The target is an Lsm C-terminal domain-containing protein from unclassified Candidatus Heimdallarchaeota.

Target sequence: MSANLSRNYKTEMNAFAGHNVIIETTNGKKIKGLLIGLNADDMSMILGDATVNDVNHHRLFLSGKIISEMYLGEAPFNIAGLKTALEEVFKKSGVKYYDDTQTIVVMDRYKVKEGGVEGEGPIADRIRRIWQSHIDQYKTDGPSE

Starting minibinder sequence: MSALEEIKQEVKELIKSSKELTPLQKKTFIELIEILFSYFSEGRLSEEQIKEEIKMILKKGGLSEQADDIVERIKKAAN

The two are predicted to dock like this:
């Protein structure tokens, strides 16, 4: 029992690595960032692009002793993956990406963003279903590998 | 078969013959054609709306040469 539970714990902790996490410290700070490294012996951590009380840091070291709770954060919206999915359906020339607004334009008319699809009608509805499927699949699969 | 139904079937066959579309893209465009004509027959799209959407689909499908003829035939069938 103990060996199996220890192996399960290690496996589940490894599932946090490489993901965005939300950490609450024992003194009530909320920290968000990409879990780059984890020392299993003392639970110390290295986070990338970490936000501490709305202040961003490129790298953040956390002592394991200050961690009260850790949650998997939402994966970043994968706009590049959505663009690829739309290109598979609407042809590459029918899909354009504008990095400055993080917007995909489909068929020269339908704007697609993280929040949804702009436009009405059957083509917009089809794009919206692709967007929804991408959102649902990405959240359930995550960026694990 | 109505004139609109004949046009719809012809557009679907044009899409099937496209050399610029993958099988998945052909399936998608054919489904869109079906839905567009259905909406138009139900009065949920105007004549101008369906003509513009069909033209766009044909152009992106590599069928620009046929687009103007199809659009004109939709206009005639709607009047």
């Amino acid at each position: 029992m103990s060996a199996n539970l220890s192996r399960n714990y290690k496996t589940e902790m490894n599932a946090f690595a490489g993901h965005n996490v939300i950490i609450e410290t024992t003194n009530g700070k909320k920290i968000k960032g990409l879990l780059i490294g984890l020392n299993a012996d003392d639970m110390s951590m290295i986070l990338g692009d970490a936000t501490v009380n709305d202040v961003n840091h490129h790298r953040l070291f956390l002592s394991g002793k200050i961690i009260s709770e850790m949650y998997l954060g939402e994966a970043p919206f994968n706009i590049a993956g959505l663009k690829t999915a739309l290109e598979e359906v609407f042809k590459k020339s029918g899909v354009k990406y504008y990095d400055d607004t993080q917007t995909i334009v489909v068929m020269d008319r339908y704007k697609v963003k993280e929040g949804g699809v702009e436009g009405e009608g059957p083509i917009a509805d089809r794009i919206r279903r692709i967007w929804q499927s991408h959102i649902d699949q990405y959240k359930t699969d995550g960026p694990s590998e | 078969m109505s004139a609109l139904e004949e046009i719809k079937q012809e557009v679907k066959e044009l899409i099937k013959s496209s050399k610029e579309l993958t099988p998945l893209q052909k399936k998608t465009f054919i489904e869109l054609i079906e839905i567009l004509f259905s909406y138009f027959s139900e009065g949920r799209l105007s004549e101008e709306q369906i003509k513009e959407e069909i033209k766009m689909i044909l152009k992106k499908g590599g069928l620009s040469e046929q687009a103007d003829d199809i659009v004109e035939r939709i206009k005639k069938a709607a009047n």

All structures and outcomes here are computed predictions, and none comes from a laboratory measurement.

## Candidate 1: L21Q

With the mutation L21Q, predicted binding is much weaker than for the starting design, which is the incumbent. L21 lies in a binder loop and only grazes the target's K91, yet with glutamine there the binder cannot be placed reliably on the target. So light a contact does not explain the loss. The leucine may help hold its own loop in shape.

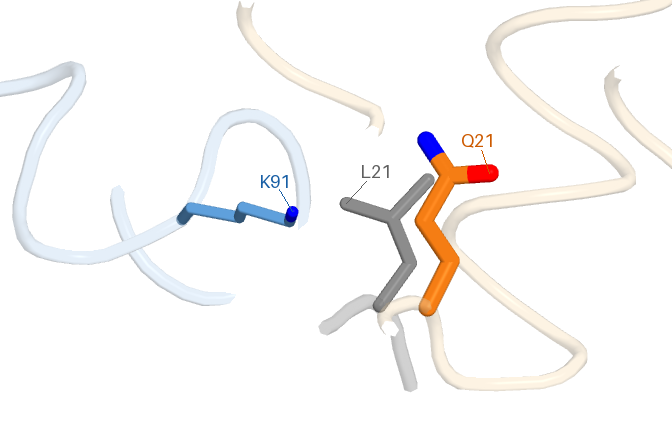
L21Q beside the target's K91, with the old side chain in gray, the new one in orange and target residues in blue. Only one of the repeated predictions is pictured each time, with dashes for its possible hydrogen bonds; some don't hold up in repeat predictions, and the text doesn't count them.

## Candidate 2: Y39F

The predicted effect of Y39F is strongly negative. Y39, in the binder's second helix, rests against the target's P122. Phenylalanine keeps the aromatic ring, a good partner for proline, but the binding position becomes uncertain. The missing hydroxyl seems to matter, though the contact with P122 does not show why.

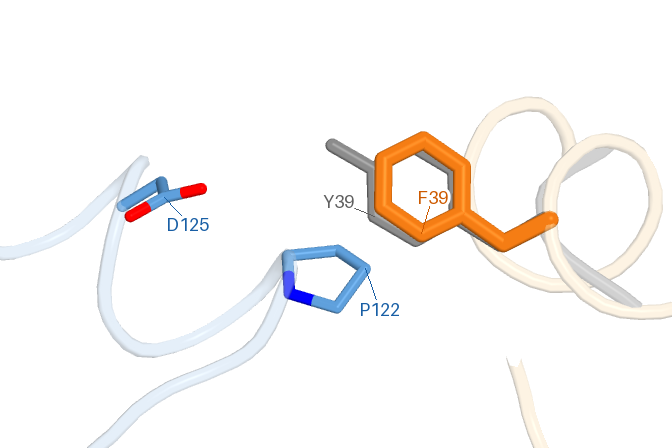
Y39F laid onto the incumbent's pose, with the target's P122 and D125.

## Candidate 3: L32Y

L32Y gives a far poorer predicted binder. From helix 2, the binder's L32 leans on I123 and R126 in a target helix. No dependable arrangement emerges with tyrosine, whose long, rigid ring and polar tip plausibly suit this space less well than a compact aliphatic group.

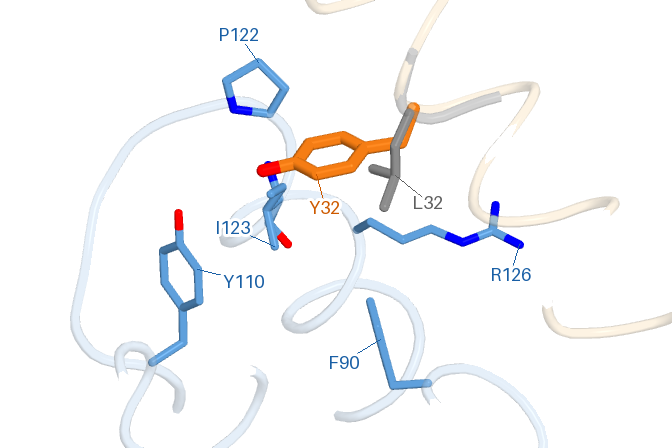
L32Y laid onto the incumbent's pose, among the target's F90, Y110, P122, I123 and R126.

## Candidate 4: F29I

F29I is computed to be highly unfavorable. F29, also in the binder's helix 2, lies against the target's F90, pairing two aromatic side chains. With isoleucine, the docking is unresolved. It is still hydrophobic, but it is shorter and branches near the backbone, so it probably cannot replace the ring's broad surface.

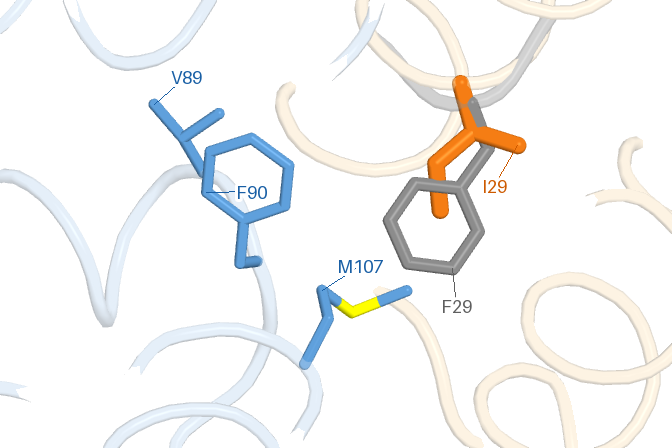
F29I laid onto the incumbent's pose, near the target's V89, F90 and M107.

## Candidate 5: L24F

The L24F candidate is inferior by the score. In the incumbent, L24 sits early in helix 2 and touches the target's E88. Phenylalanine leaves the binder without a well-defined placement. A larger ring may be awkward beside this acidic side chain, although the contacts offer no firm explanation.

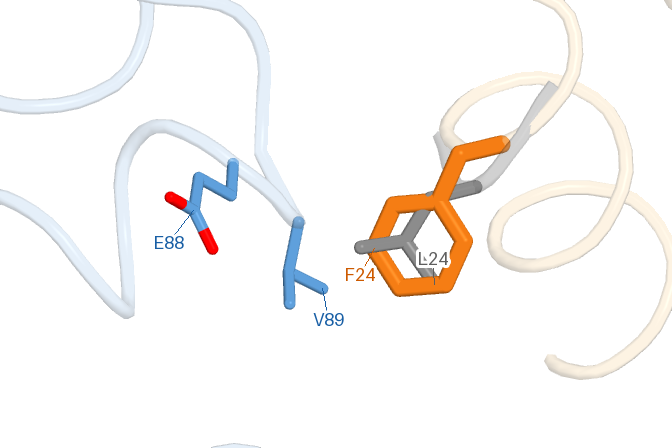
L24F with the target's E88 and V89.

## Candidate 6: E53G

E53G leaves predicted binding about the same. This is surprising, because E53, in the binder's helix 3, forms a salt bridge with the target's R109, hydrogen-bonds to its Y110 and touches its I123. Glycine keeps only a faint contact with I123.

The polar bonds may earn little once the cost of shedding water is paid, and the binder's neighboring E52 also pairs with R109. A well-connected residue can therefore be dispensable. With no gain, the mutation is not kept.

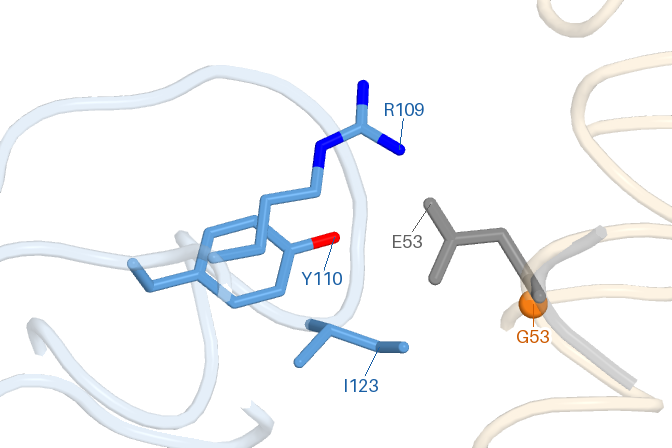
E53G with the target's R109, Y110 and I123.

## Candidate 7: L32R

For L32R the predicted effect is negative, though less severe than for tyrosine. The binder's leucine contacts with the target's I123 and R126 give way to an uncertain complex. Arginine would bring a positive charge close to R126 and a polar group close to I123. Both substitutions suggest that this position prefers a moderately sized, nonpolar side chain.

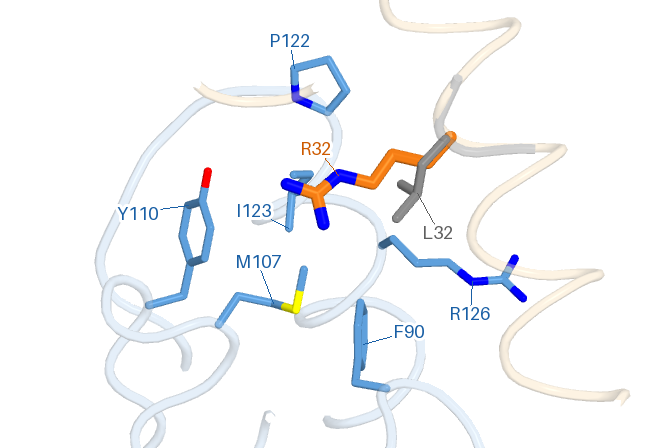
L32R laid onto the incumbent's pose, among the target's F90, M107, Y110, P122, I123 and R126.

## Candidate 8: F29M

Predicted binding is far weaker with F29M. Methionine is longer and more flexible than isoleucine, but it too yields no trustworthy pose in place of the binder's ring contact with the target's F90. Since both nonaromatic replacements fare badly, the ring's flat shape probably matters beyond its hydrophobicity.

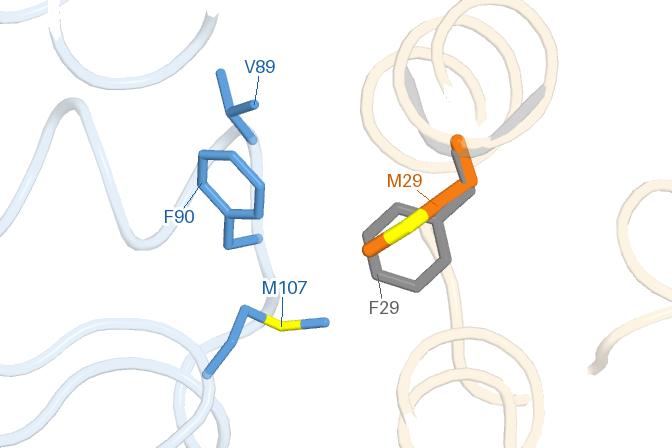
F29M laid onto the incumbent's pose, near the target's V89, F90 and M107.

## Candidate 9: E20I

The mutation E20I is markedly inferior by the score. E20, in a binder loop, forms a salt bridge with K91, in a target loop. Isoleucine has no charge to offer the lysine, and the binder's location becomes doubtful. Unlike the salt bridge at binder position 53, this one appears important.

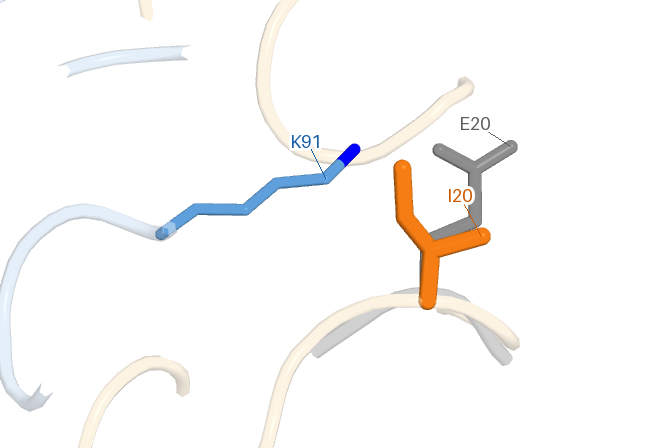
E20I laid onto the incumbent's pose, beside the target's K91.

## Candidate 10: Q25L

Q25L produces a much poorer predicted binder. Q25, in the binder's helix 2, hydrogen-bonds to the backbone of the target's E87 and E88 and lies against V89 and K91. Backbone carbonyls near the end of a helix often lack partners, and a glutamine amide can serve them. Leucine cannot, which may be why no convincing complex forms.

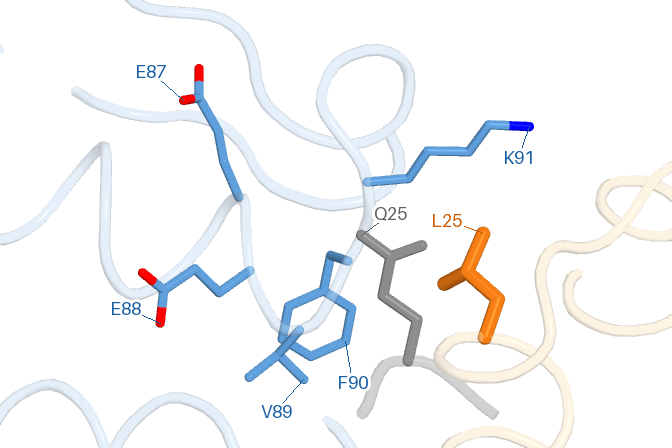
Q25L with the target's E87, E88, V89, F90 and K91.

## Candidate 11: Q25D

Q25D is computed to be very unfavorable, again with no settled binding position. Aspartate is polar, but it is shorter than glutamine and cannot normally donate hydrogen bonds to the backbone carbonyls of the target's E87 and E88. It also adds negative charge near these acidic residues. Together with leucine, it points to a need for a hydrogen-bond donor with enough reach.

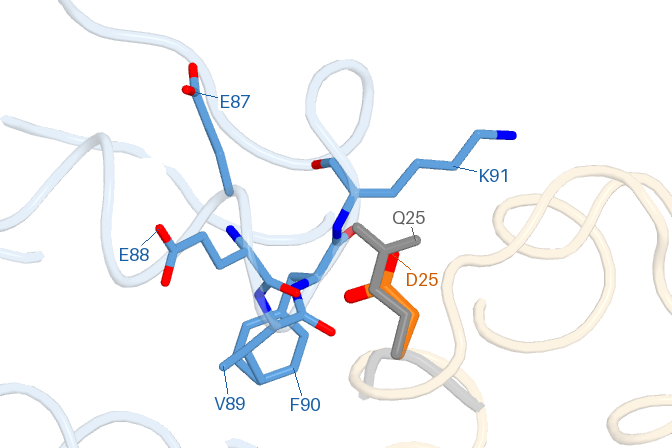
Q25D laid onto the incumbent's pose, with the target's E87, E88, V89, F90 and K91.

## Candidate 12: M56L

With M56L, predicted binding is stronger. M56, in the binder's helix 3, touches the target's M107 and R109. Leucine keeps the R109 contact but not the one with M107. Elsewhere, the binder's L32 now meets the target's P122, and the binder's E52 settles against R109.

Leucine is less flexible than methionine and well suited to a helix, so it may seat the binder more snugly while still covering the arginine's aliphatic stem. This candidate becomes the incumbent.

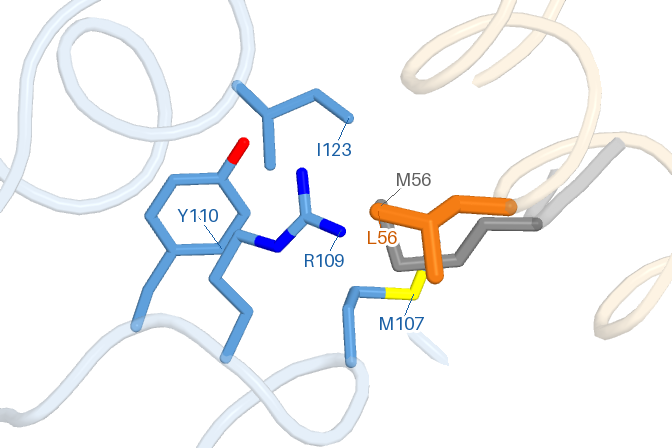
M56L with the target's M107, R109, Y110 and I123.

## Candidate 13: L56A

Against the new incumbent, the predicted effect of L56A is sharply negative. Where the binder's leucine rests on the target's R109, alanine offers only a methyl group, and the placement is no longer reliable. Alanine also favors helices, so helix preference alone seems insufficient. The position apparently needs the hydrophobic bulk that methionine and leucine provide. L56 stays.

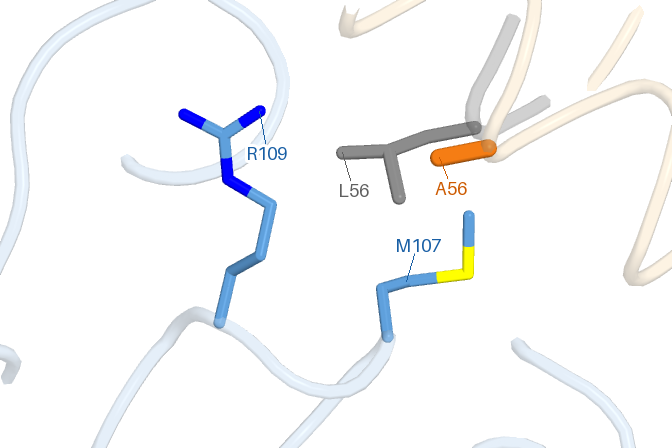
L56A with the target's M107 and R109.

## Candidate 14: E20Y

E20Y makes the incumbent a far poorer predicted binder. The salt bridge from the binder's loop to the target's K91 is no longer possible, and the docking is indeterminate. Tyrosine could in principle offer lysine a ring face or a hydroxyl, but it fares badly, as isoleucine does. The likely common cause is the lost negative charge.

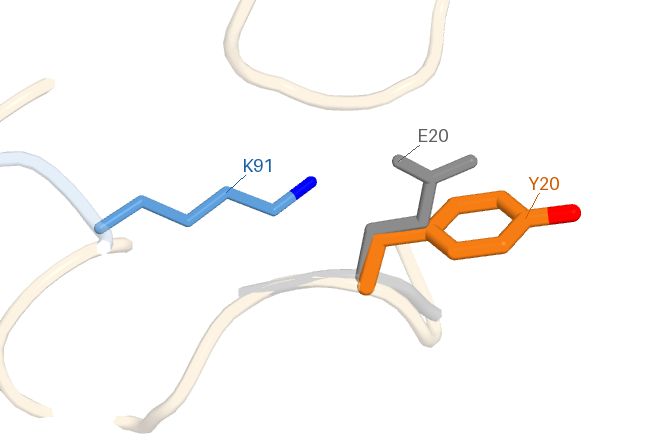
E20Y beside the target's K91.

## Candidate 15: T28N

T28N is computed to be favorable. T28, in the binder's helix 2, simply touches the target's V89. Asparagine preserves that contact and adds hydrogen bonds to the target's V89 backbone and to R126. The binder's F29 also gains contact with the target's M107.

An amide can both donate and accept hydrogen bonds, which probably lets it link these two target helices. The design with M56L and T28N is now the incumbent.

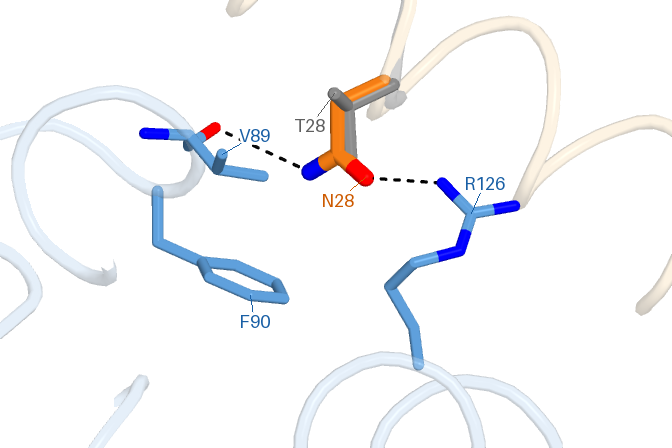
T28N with the target's V89, F90 and R126.

## Candidate 16: L36N

The L36N candidate is superior by the score. Both leucine and asparagine, at this position in the binder's helix 2, lie against the target's P122, so the changes appear elsewhere. The binder's L24 gains the target's V89, and the binder's E53 gains the target's G121 and P122. Meanwhile, the binder's Q25 loses its hydrogen bond to the E88 backbone, F29 parts from the target's M107, and the binder's K60 leaves the target's G94.

This suggests a small shift in how the binder sits, but the contacts do not establish why it helps. L36N is carried forward.

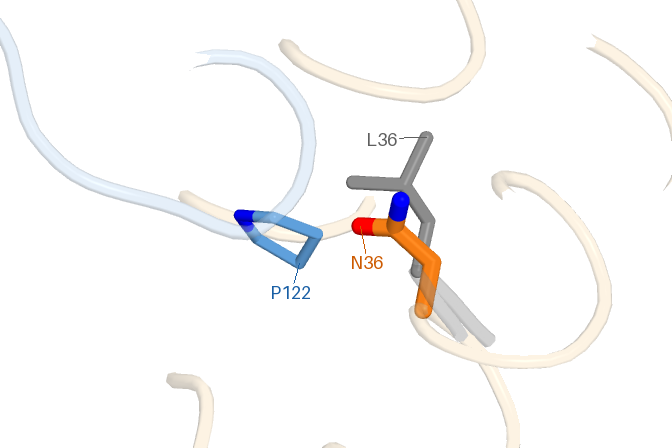
L36N beside the target's P122.

## What the target wants from a binder

The best design combines M56L, T28N and L36N. It is a far better predicted binder than the starting design, and its interface is modelled with confidence.

Final minibinder sequence: MSALEEIKQEVKELIKSSKELTPLQKKNFIELIEINFSYFSEGRLSEEQIKEEIKLILKKGGLSEQADDIVERIKKAAN

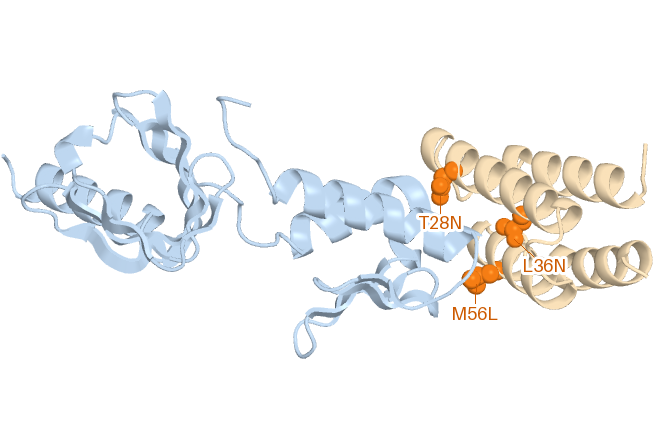
The final complex, with the target in pale blue, the binder in pale orange and the side chains that differ from the start as orange spheres.

The predictions favor a hydrophobic center, supplied mainly by the binder's helix 2. Position 29 prefers phenylalanine against the target's F90. Position 32 prefers leucine, which in the final design touches the target's F90, P122, I123 and R126. Beside the target's P122, binder position 39 prefers tyrosine to phenylalanine, and position 36 prefers asparagine to leucine. From helix 3, leucine at 56 is the favored cover for the target's M107, R109 and Y110.

Around this center, the predictions favor precisely placed polar groups: glutamate at 20 for the target's K91, glutamine at 25 for its E87 backbone, and asparagine at 28 for its V89 backbone and R126. The binder's E31, E52 and K60 form salt bridges with the target's R126, R109 and D108, respectively, but their importance is untested. The binder's E53, despite its contacts, gives way to glycine with little predicted change in the starting design.

The predictions argue against removing the charge at binder position 20, the amide at 25, the ring at 29, the hydroxyl at 39 or the bulk at 56. They also disfavor large polar or charged residues at 32, and they support leaving the leucines at 21 and 24 in place.